The target is segregation and condensation protein B from Campylobacterales.

Target sequence: MNDEEINIMVLLLAISKMENNETLKDVMFQLENAGAFSLKESKKLIKELKNNKLIIDDKLSFSGIQKAKEAEKFFKI

Starting nanobody, numbered sequentially rather than by an antibody scheme: QVQLVETGGGLVQPGGSLRLSCTASGFTHGIEFMTWYRQAPGKQRELVAVIVSFLDATNYTDSVRGRFTISRDNTKNMVYLQMNSLKPEDTAVYYCNVWQDDSWGQGTQVTVSS

Modelled complex:
């Protein structure tokens, strides 16, 4: 297992579970507070997800939703 | 001070079961992203299982999938590794850790031998 791949999957999964009143910033704080990874790492990964069009207008795109479903299958959710 | 304490190891026959426990204390953040690693003599430490408890998510290395189960007590800072159908190749010192943290406990020895 690759650490960065795991972090991306955790981030996608967390974003996919956002409440309607939550923002990406809320998710990044939640991940840092849970001990997953830093705000700096979250910002780096979000930039990558935006560049790959998995996040558009701070929400998962159709492709982003499909990748989040792959993350669910990777973890036993 | 950060402390990780692993218990529950021992000597078992092939096909046997063991349940490892991990207590983590001293962290200033949540400990919801937890791992089990193992290290056999002369080998590098390898990831065995991961749990991301706030997402109810788990995963395993292929060699233990279907035989090992990682879990967490939501009311305690405790993580478990249930190991079933143990094989000689599972012989190692087992360590729990917080994901990407560099603090380590002493581990617990698991020996699978006839």
């Amino acid at each position: 297992m690759n650490d960065e791949e795991i972090n991306i999957m955790v981030l996608l999964l967390a974003i996919s579970k956002m409440e309607n009143n939550e923002t990406l910033k809320d998710v990044m704080f939640q991940l840092e507070n849970a001990g997953a990874f830093s705000l700096k790492e979250s910002k780096k990964l979000i930039k990558e997800l935006k560049n790959n069009k998995l996040i558009i207008d701070d929400k998962l795109s159709f492709s982003g939703i499909q990748k989040a479903k792959e993350a669910e299958k990777f973890f036993k959710i | 001070q950060v402390q990780l304490v692993e218990t529950g190891g021992g000597l078992v026959q092939p096909g046997g079961s063991l349940r490892l426990s991990c207590t983590a204390s001293g962290f200033t953040h949540g400990i919801e992203f937890m791992t089990w690693y193992r290290q056999a003599p002369g080998k590098q430490r390898e990831l065995v299982a991961v749990i991301v408890s706030f997402l109810d998510a788990t995963n395993y290395t292929d060699s233990v999938r279907g035989r090992f189960t990682i879990s967490r007590d939501n009311t305690k800072n405790m993580v478990y590794l249930q190991m079933n159908s143990l094989k000689p190749e599972d012989t190692a010192v087992y360590y729990c850790n917080v994901w990407q943290d560099d603090s380590w406990g002493q581990g617990t020895q698991v020996t699978v031998s006839s």

Every structure and effect described here comes from a computed prediction of the interface, not from measurement.

## Step 1: Phe54 and Asn59

The nanobody edits Phe54→Trp and Asn59→Ile, both in CDR2, rank worse than the starting design, which remains the baseline. Phe54 normally rests against target Leu31 and Ala34, and Asn59 against target Phe74 and Phe75. The variant has no reliable predicted placement. The larger indole may fit poorly, but the two edits cannot be separated.

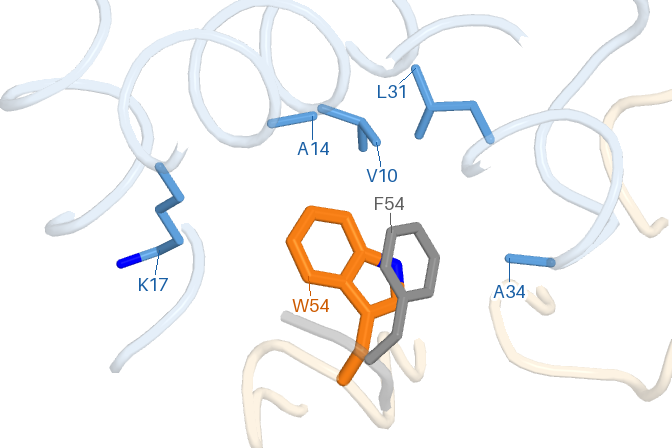
Phe54→Trp near target Leu31 and Ala34, with the old side chain gray, the new one orange and target residues blue. Here and below, any dashes link polar atoms that lie close in one sampled model; some don't hold up in repeat predictions, and the text doesn't count them.

## Step 2: Leu55, Asp56 and Trp99

Leu55→Gly, Asp56→Ser and Trp99→Asp come out far behind in the prediction. In the baseline, Leu55 covers target Leu13 and Ala14, while Asp56 only grazes target Ile77. Trp99, in CDR3, lies against target Asp3 and Ile6 and hydrogen bonds to target Asn7. No dependable complex emerges, plausibly because two hydrophobic side chains are gone and a carboxylate would sit near target Asp3.

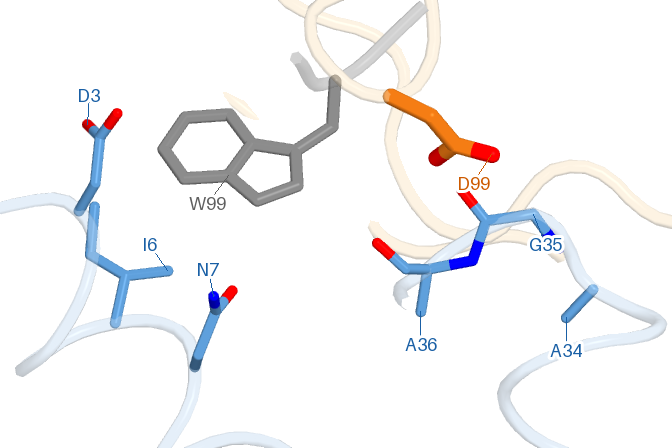
Trp99→Asp, overlaid on the baseline pose, near target Asp3, Ile6 and Asn7.

## Step 3: Thr58

Thr58→Arg leaves predicted binding about the same and is not kept. Either side chain leaves this CDR2 position only loosely touching target Phe74, Phe75 and Lys76, which suggests there is room for arginine but little for it to do.

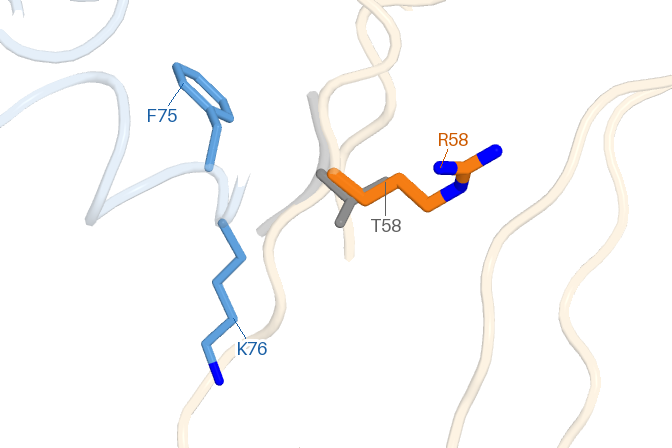
Thr58→Arg beside target Phe75 and Lys76.

## Step 4: Phe33, Leu55 and Asn59

With Phe33→His, Leu55→Val and Asn59→Phe, predicted binding is weaker. Phe33, in CDR1, sits on target Val10 and Ala36, a nonpolar patch that probably suits histidine less well. Valine also has less reach toward target Leu13, and phenylalanine adds bulk beside target Phe74 and Phe75. The variant's placement is uncertain, and any of the three could be responsible.

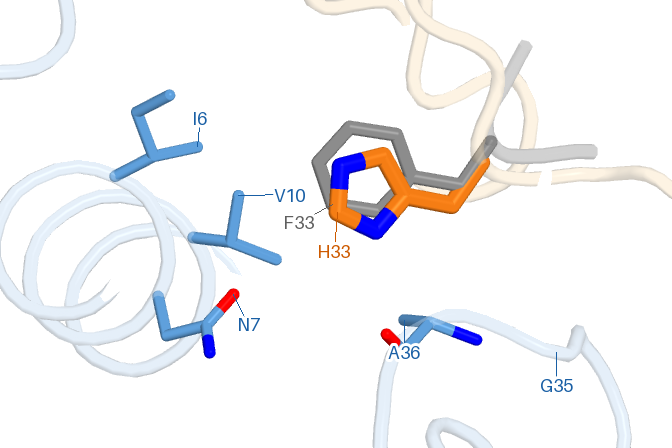
Phe33→His near target Ile6, Val10 and Ala36.

## Step 5: Gly30 and Ile31

The CDR1 pair Gly30→Tyr and Ile31→Tyr ranks worse. Gly30 shares a main-chain hydrogen bond with target Asn33, and Ile31 brushes target Ala34. Two large rings may be hard to accommodate where the backbones approach so closely, though the new contacts cannot be read with confidence.

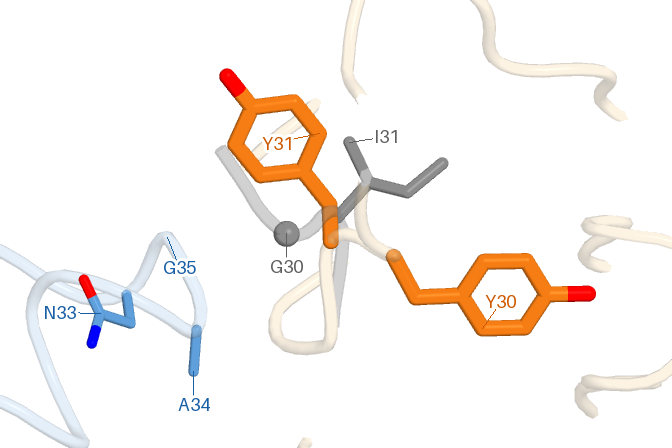
Gly30→Tyr and Ile31→Tyr beside target Asn33, Ala34 and Gly35.

## Step 6: Ile31

Ile31→Asn comes out level with the baseline and is dropped. Asparagine touches target Ala34 as lightly as isoleucine does, while binder His29 shifts from target Gly35 to target Glu32. Position 31 apparently does not need to be hydrophobic.

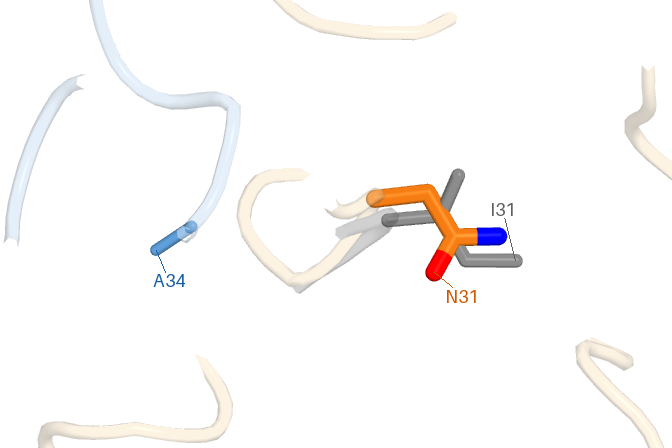
Ile31→Asn next to target Ala34.

## Step 7: Val52

Val52→Gly, on its own, ranks far worse. This CDR2 valine makes only marginal contact with target Phe75, so direct contacts do not explain why the variant loses a well-defined placement. One possibility is that valine supports the loop carrying binder Phe54 and Leu55, and that glycine leaves a cavity or too much flexibility.

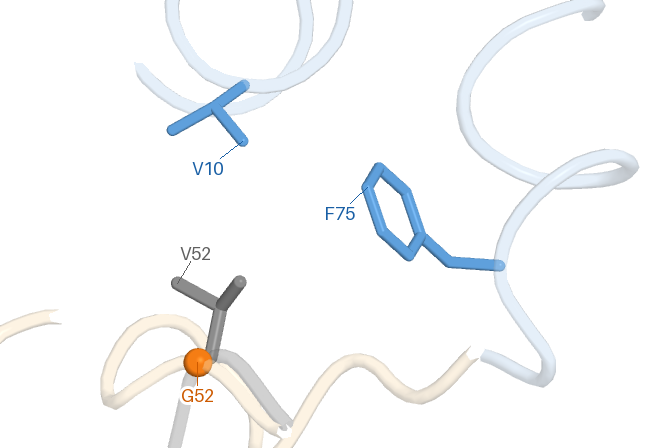
Val52→Gly, overlaid on the baseline pose, with target Val10 and Phe75.

## Step 8: Val52 and Thr58

Predicted binding is essentially unchanged by Val52→Ile with Thr58→Val, so the baseline stays. The extra carbon of isoleucine brings it properly against target Phe75, while Val58 remains as peripheral as threonine. Position 52 seems to accept a slightly larger branched side chain, but the closer contact brings no evident gain in this pair.

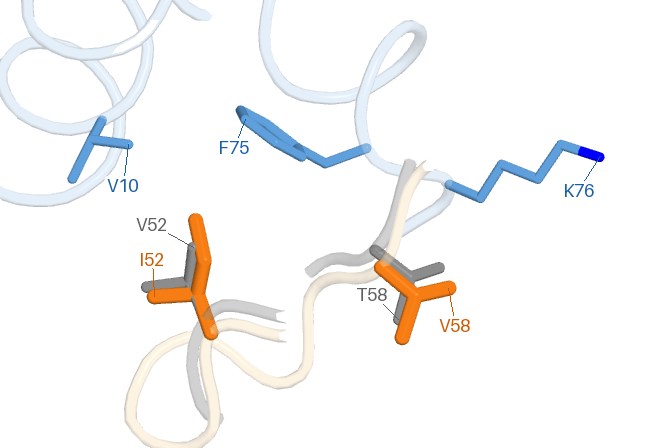
Val52→Ile and Thr58→Val near target Val10, Phe75 and Lys76.

## Step 9: Asn59

Asn59→Ser comes out ahead in the prediction and becomes the baseline. Serine keeps the contacts with target Phe74 and Phe75 and adds a hydrogen bond to the Phe74 backbone. Binder Val52 also settles against target Phe75. The likely explanation is that a shorter polar side chain lets CDR2 approach more closely while satisfying a target backbone group.

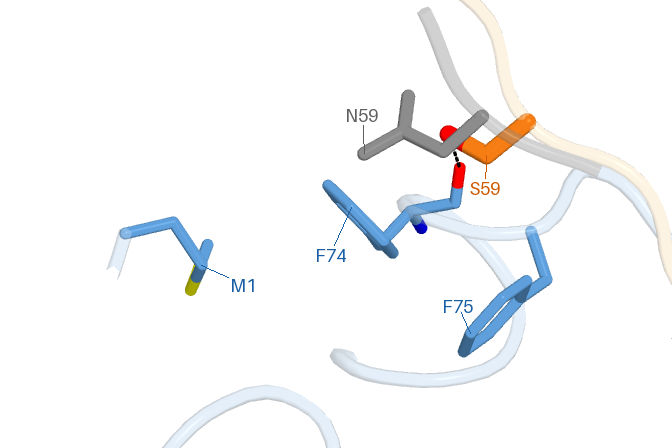
Asn59→Ser with target Met1, Phe74 and Phe75.

## Step 10: Asp56, Ala57 and Gln100

Asp56→Val, Ala57→Trp and Gln100→Arg make predicted binding much weaker. Ala57 fits against target Phe75 and Ile77, where tryptophan could easily be too large. Asp56 skims target Ile77, and Gln100 in CDR3 skims target Asp3, Asn7, Ala36 and Phe37. Without a trustworthy structure for the variant, crowding at 57 or 100 remains a guess.

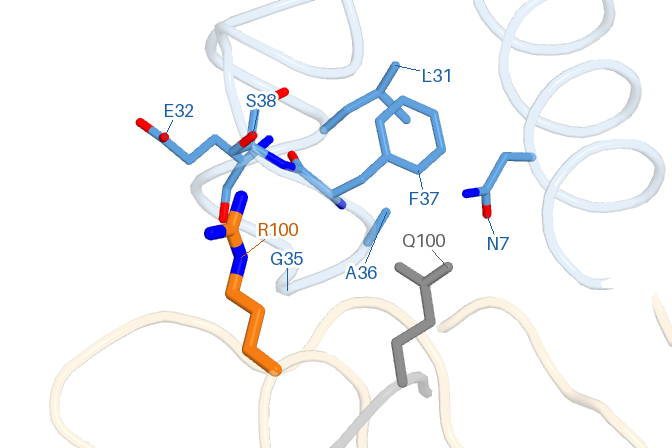
Gln100→Arg, overlaid on the baseline pose, near target Asn7, Ala36 and Phe37.

## Step 11: Gly30 and Gln100

Gly30→His with Gln100→Thr comes out behind in the prediction. His30 lacks glycine's main-chain hydrogen bond to target Asn33. Thr100 now leans on target Asp3, which also gains a hydrogen bond from binder Tyr37, but binder Trp99 trades target Asp3 and Ile6 for Phe37. Binder Phe33 gains target Ile6 as binder Leu55 loses target Ala14. The new contacts apparently do not repay the lost ones.

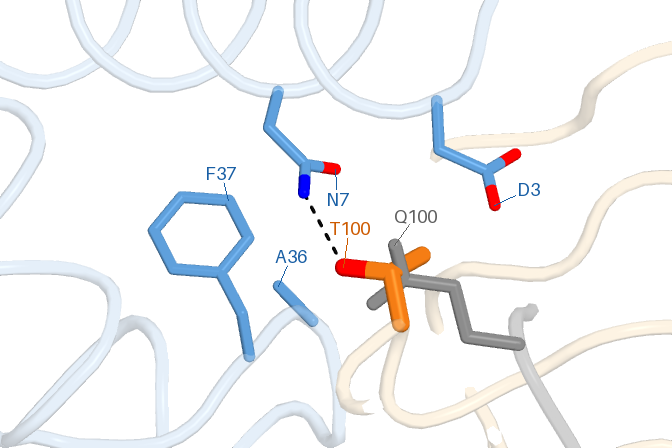
Gln100→Thr near target Asp3, Asn7, Ala36 and Phe37.

## Step 12: Gly30, Phe33 and Ala57

Together, Gly30→Asn, Phe33→Met and Ala57→Gly rank better, and all three enter the baseline. Met33 covers target Val10 and Ala36 as phenylalanine does, with a more flexible nonpolar chain. Asn30 gives up the main-chain bond to target Asn33, and Gly57 retains only faint contact with target Phe75 and Ile77.

Elsewhere, binder Phe27 takes over target Gly35 as binder His29 moves to target Glu32, and binder Tyr37 hydrogen bonds to target Asp3. Binder Leu55 and Trp99 lose target Ala14 and Asp3, respectively. These mixed changes do not clearly explain the gain, and no single edit can claim it.

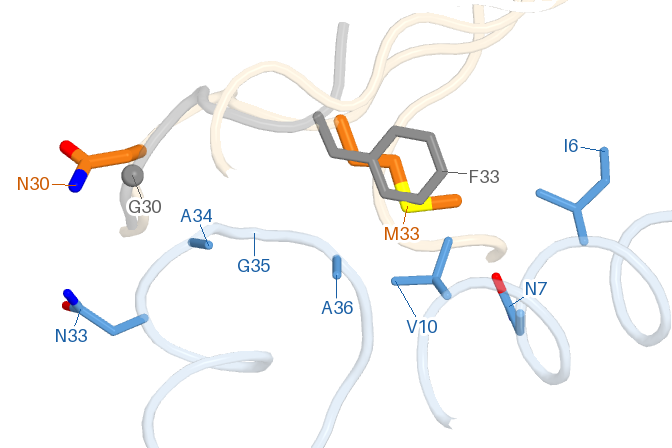
Phe33→Met and Gly30→Asn near target Val10, Asn33 and Ala36.

## Step 13: Glu32, Gly57 and Thr58

The combination of Glu32→Asn, Gly57→Lys and Thr58→Ser falls far behind in the prediction. In the current baseline, binder Glu32 and Thr58 form main-chain hydrogen bonds with target Ala34 and Phe75, respectively. Other side chains could in principle preserve those bonds, but the variant cannot be placed reliably. Lysine may be too long for the space beside target Phe75 and Ile77, echoing tryptophan in step 10.

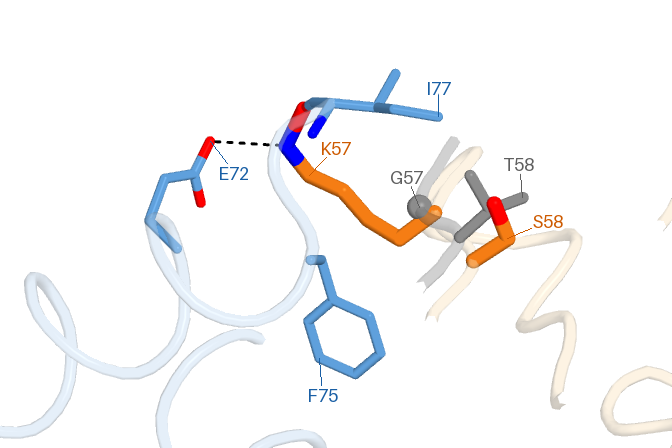
Gly57→Lys and Thr58→Ser with target Glu72, Phe75 and Ile77.

## Step 14: Asn30 and Leu55

Asn30→Trp and Leu55→Val rank far worse. Asn30 lies lightly along target Asn33 to Gly35, and Leu55 now reaches target Leu13 and Lys17. No convincing complex is predicted, and both edits are suspects: this is another bulky ring at 30, and valine is shorter than leucine and branches nearer the backbone.

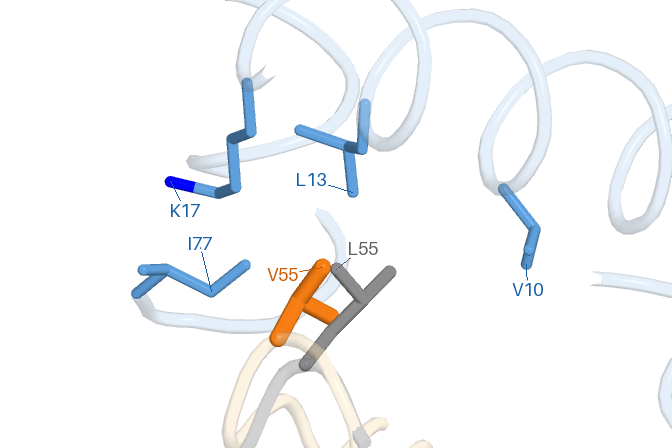
Leu55→Val near target Val10, Leu13 and Lys17.

## Step 15: Ile31 and Asp101

Predicted binding is stronger with Ile31→Lys and Asp101→His, and both are carried forward. Lys31 still just brushes target Ala34, and position 101 in CDR3 has no consistent target contact before or after. Around them, binder Asn30 closes on target Asn33, binder Trp99 regains target Asp3, and binder His29 returns to target Gly35. The contacts that binder Phe27 and Tyr37 gained in step 12 disappear. The benefit looks indirect, perhaps through loop shape or a more positive net charge.

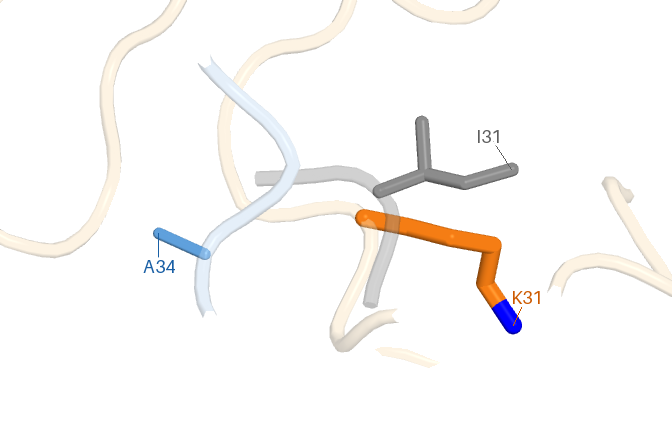
Ile31→Lys next to target Ala34.

## Step 16: Phe54, Leu55 and Trp99

Phe54→Glu, Leu55→Ile and Trp99→Val give much weaker predicted binding. The original residues span a largely nonpolar surface: Phe54 on target Leu31 and Ala34, Leu55 on target Val10, Leu13 and Lys17, and Trp99 on target Asp3 and Ile6. The variant finds no clear placement. Burying glutamate would probably be costly, and valine cannot replace tryptophan's area or its side-chain hydrogen bond donor near target Asn7.

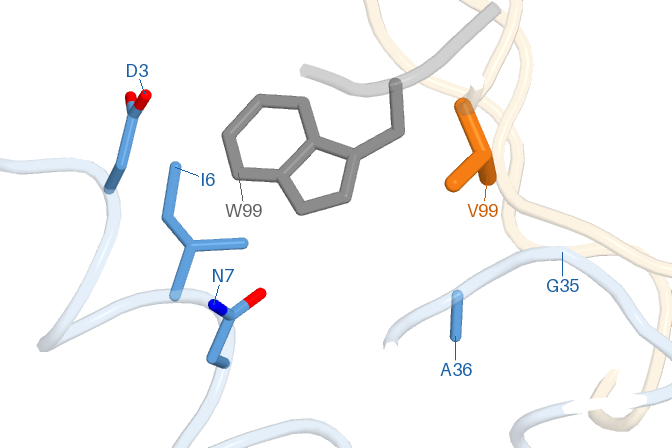
Trp99→Val, overlaid on the baseline pose, near target Asp3, Ile6 and Asn7.

## Step 17: Val50, Thr58 and Gln100

Val50→Gln, Thr58→Val and Gln100→Glu land far behind in the prediction. In the baseline, Gln100 hydrogen bonds to target Asn7, Thr58 pairs with the backbone of target Phe75, and Val50 in CDR2 grazes that same residue. The new contacts are unresolved. Since Val58 is tolerated in step 8, suspicion falls more on a polar group beside target Phe75 or a negative charge near target Asp3.

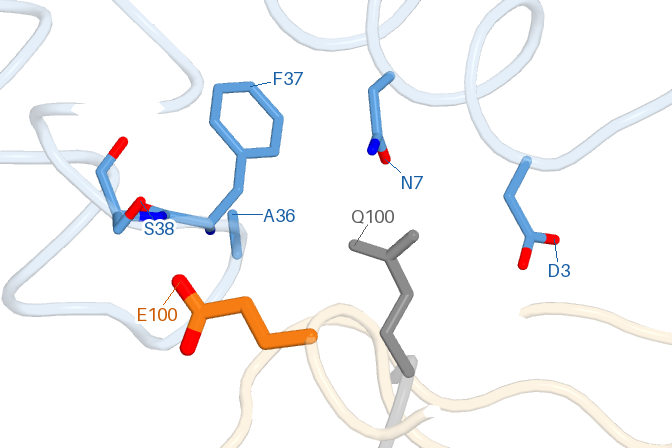
Gln100→Glu near target Asp3, Asn7 and Phe37.

## Step 18: Val98

The single CDR3 edit Val98→Thr ranks worse. Valine hardly meets target Gly35, whereas threonine hydrogen bonds to its backbone, and binder Asn30, Tyr37 and Phe54 gain contacts too. However, binder Trp99 loses its hold on target Asp3 and Ile6 and its hydrogen bond to target Asn7. Keeping that tryptophan seated appears to matter more than the additions.

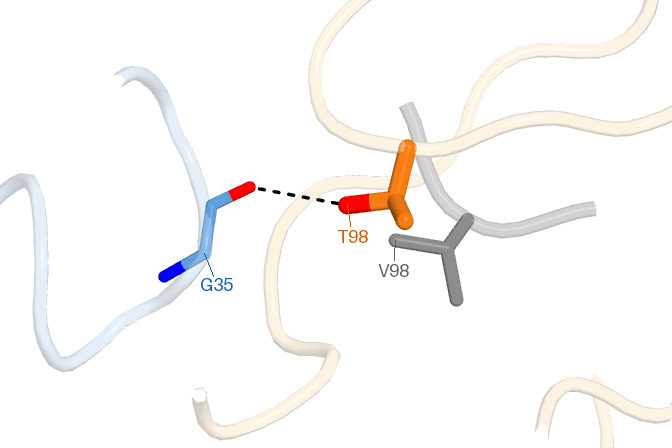
Val98→Thr beside target Gly35.

## What the predictions favor

The best design is the baseline from step 15, which ranks far better than the start and has a confidently predicted interface. It carries Gly30→Asn, Ile31→Lys, Phe33→Met, Ala57→Gly, Asn59→Ser and Asp101→His.

Final sequence: QVQLVETGGGLVQPGGSLRLSCTASGFTHNKEMMTWYRQAPGKQRELVAVIVSFLDGTSYTDSVRGRFTISRDNTKNMVYLQMNSLKPEDTAVYYCNVWQHDSWGQGTQVTVSS

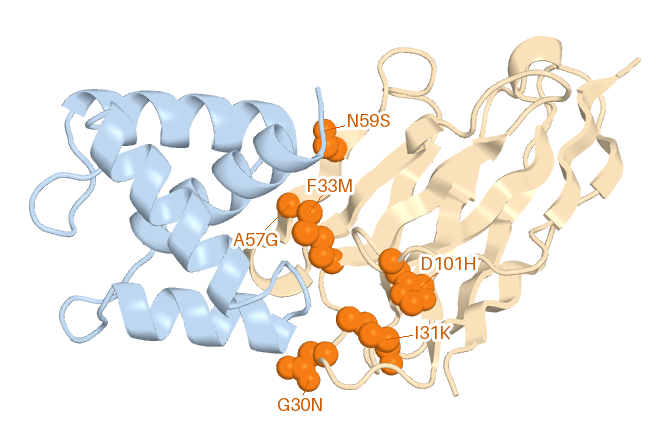
The final complex, with the target pale blue, the binder pale orange and side chains that differ from the start as orange spheres.

The predictions favor a hydrophobic center on the binder: Met33 on target Val10 and Ala36, Phe54 on target Leu31 and Ala34, Leu55 on target Val10, Leu13 and Lys17, and Trp99 on target Asp3 and Ile6. Position 52 does well with valine or isoleucine beside target Phe75.

Around that center they favor neutral hydrogen bonding side chains. Ser59, the only improvement isolated by a single edit, bonds to the backbone of target Phe74. Asn30 bonds to the backbone of target Asn33, and Gln100 joins Trp99 at target Asn7. Binder Glu32 and Thr58 contribute main-chain bonds to target Ala34 and Phe75, and binder positions 31 and 58 tolerate some variety.

The clearest edits to avoid are glycine at 52 and threonine at 98, where a new hydrogen bond comes with a displaced Trp99. On the less certain evidence of combined edits, the predictions also disfavor rings at 30, large side chains at 57, hydrophobic ones at 59, and replacing Phe54, Leu55, Trp99 or Gln100.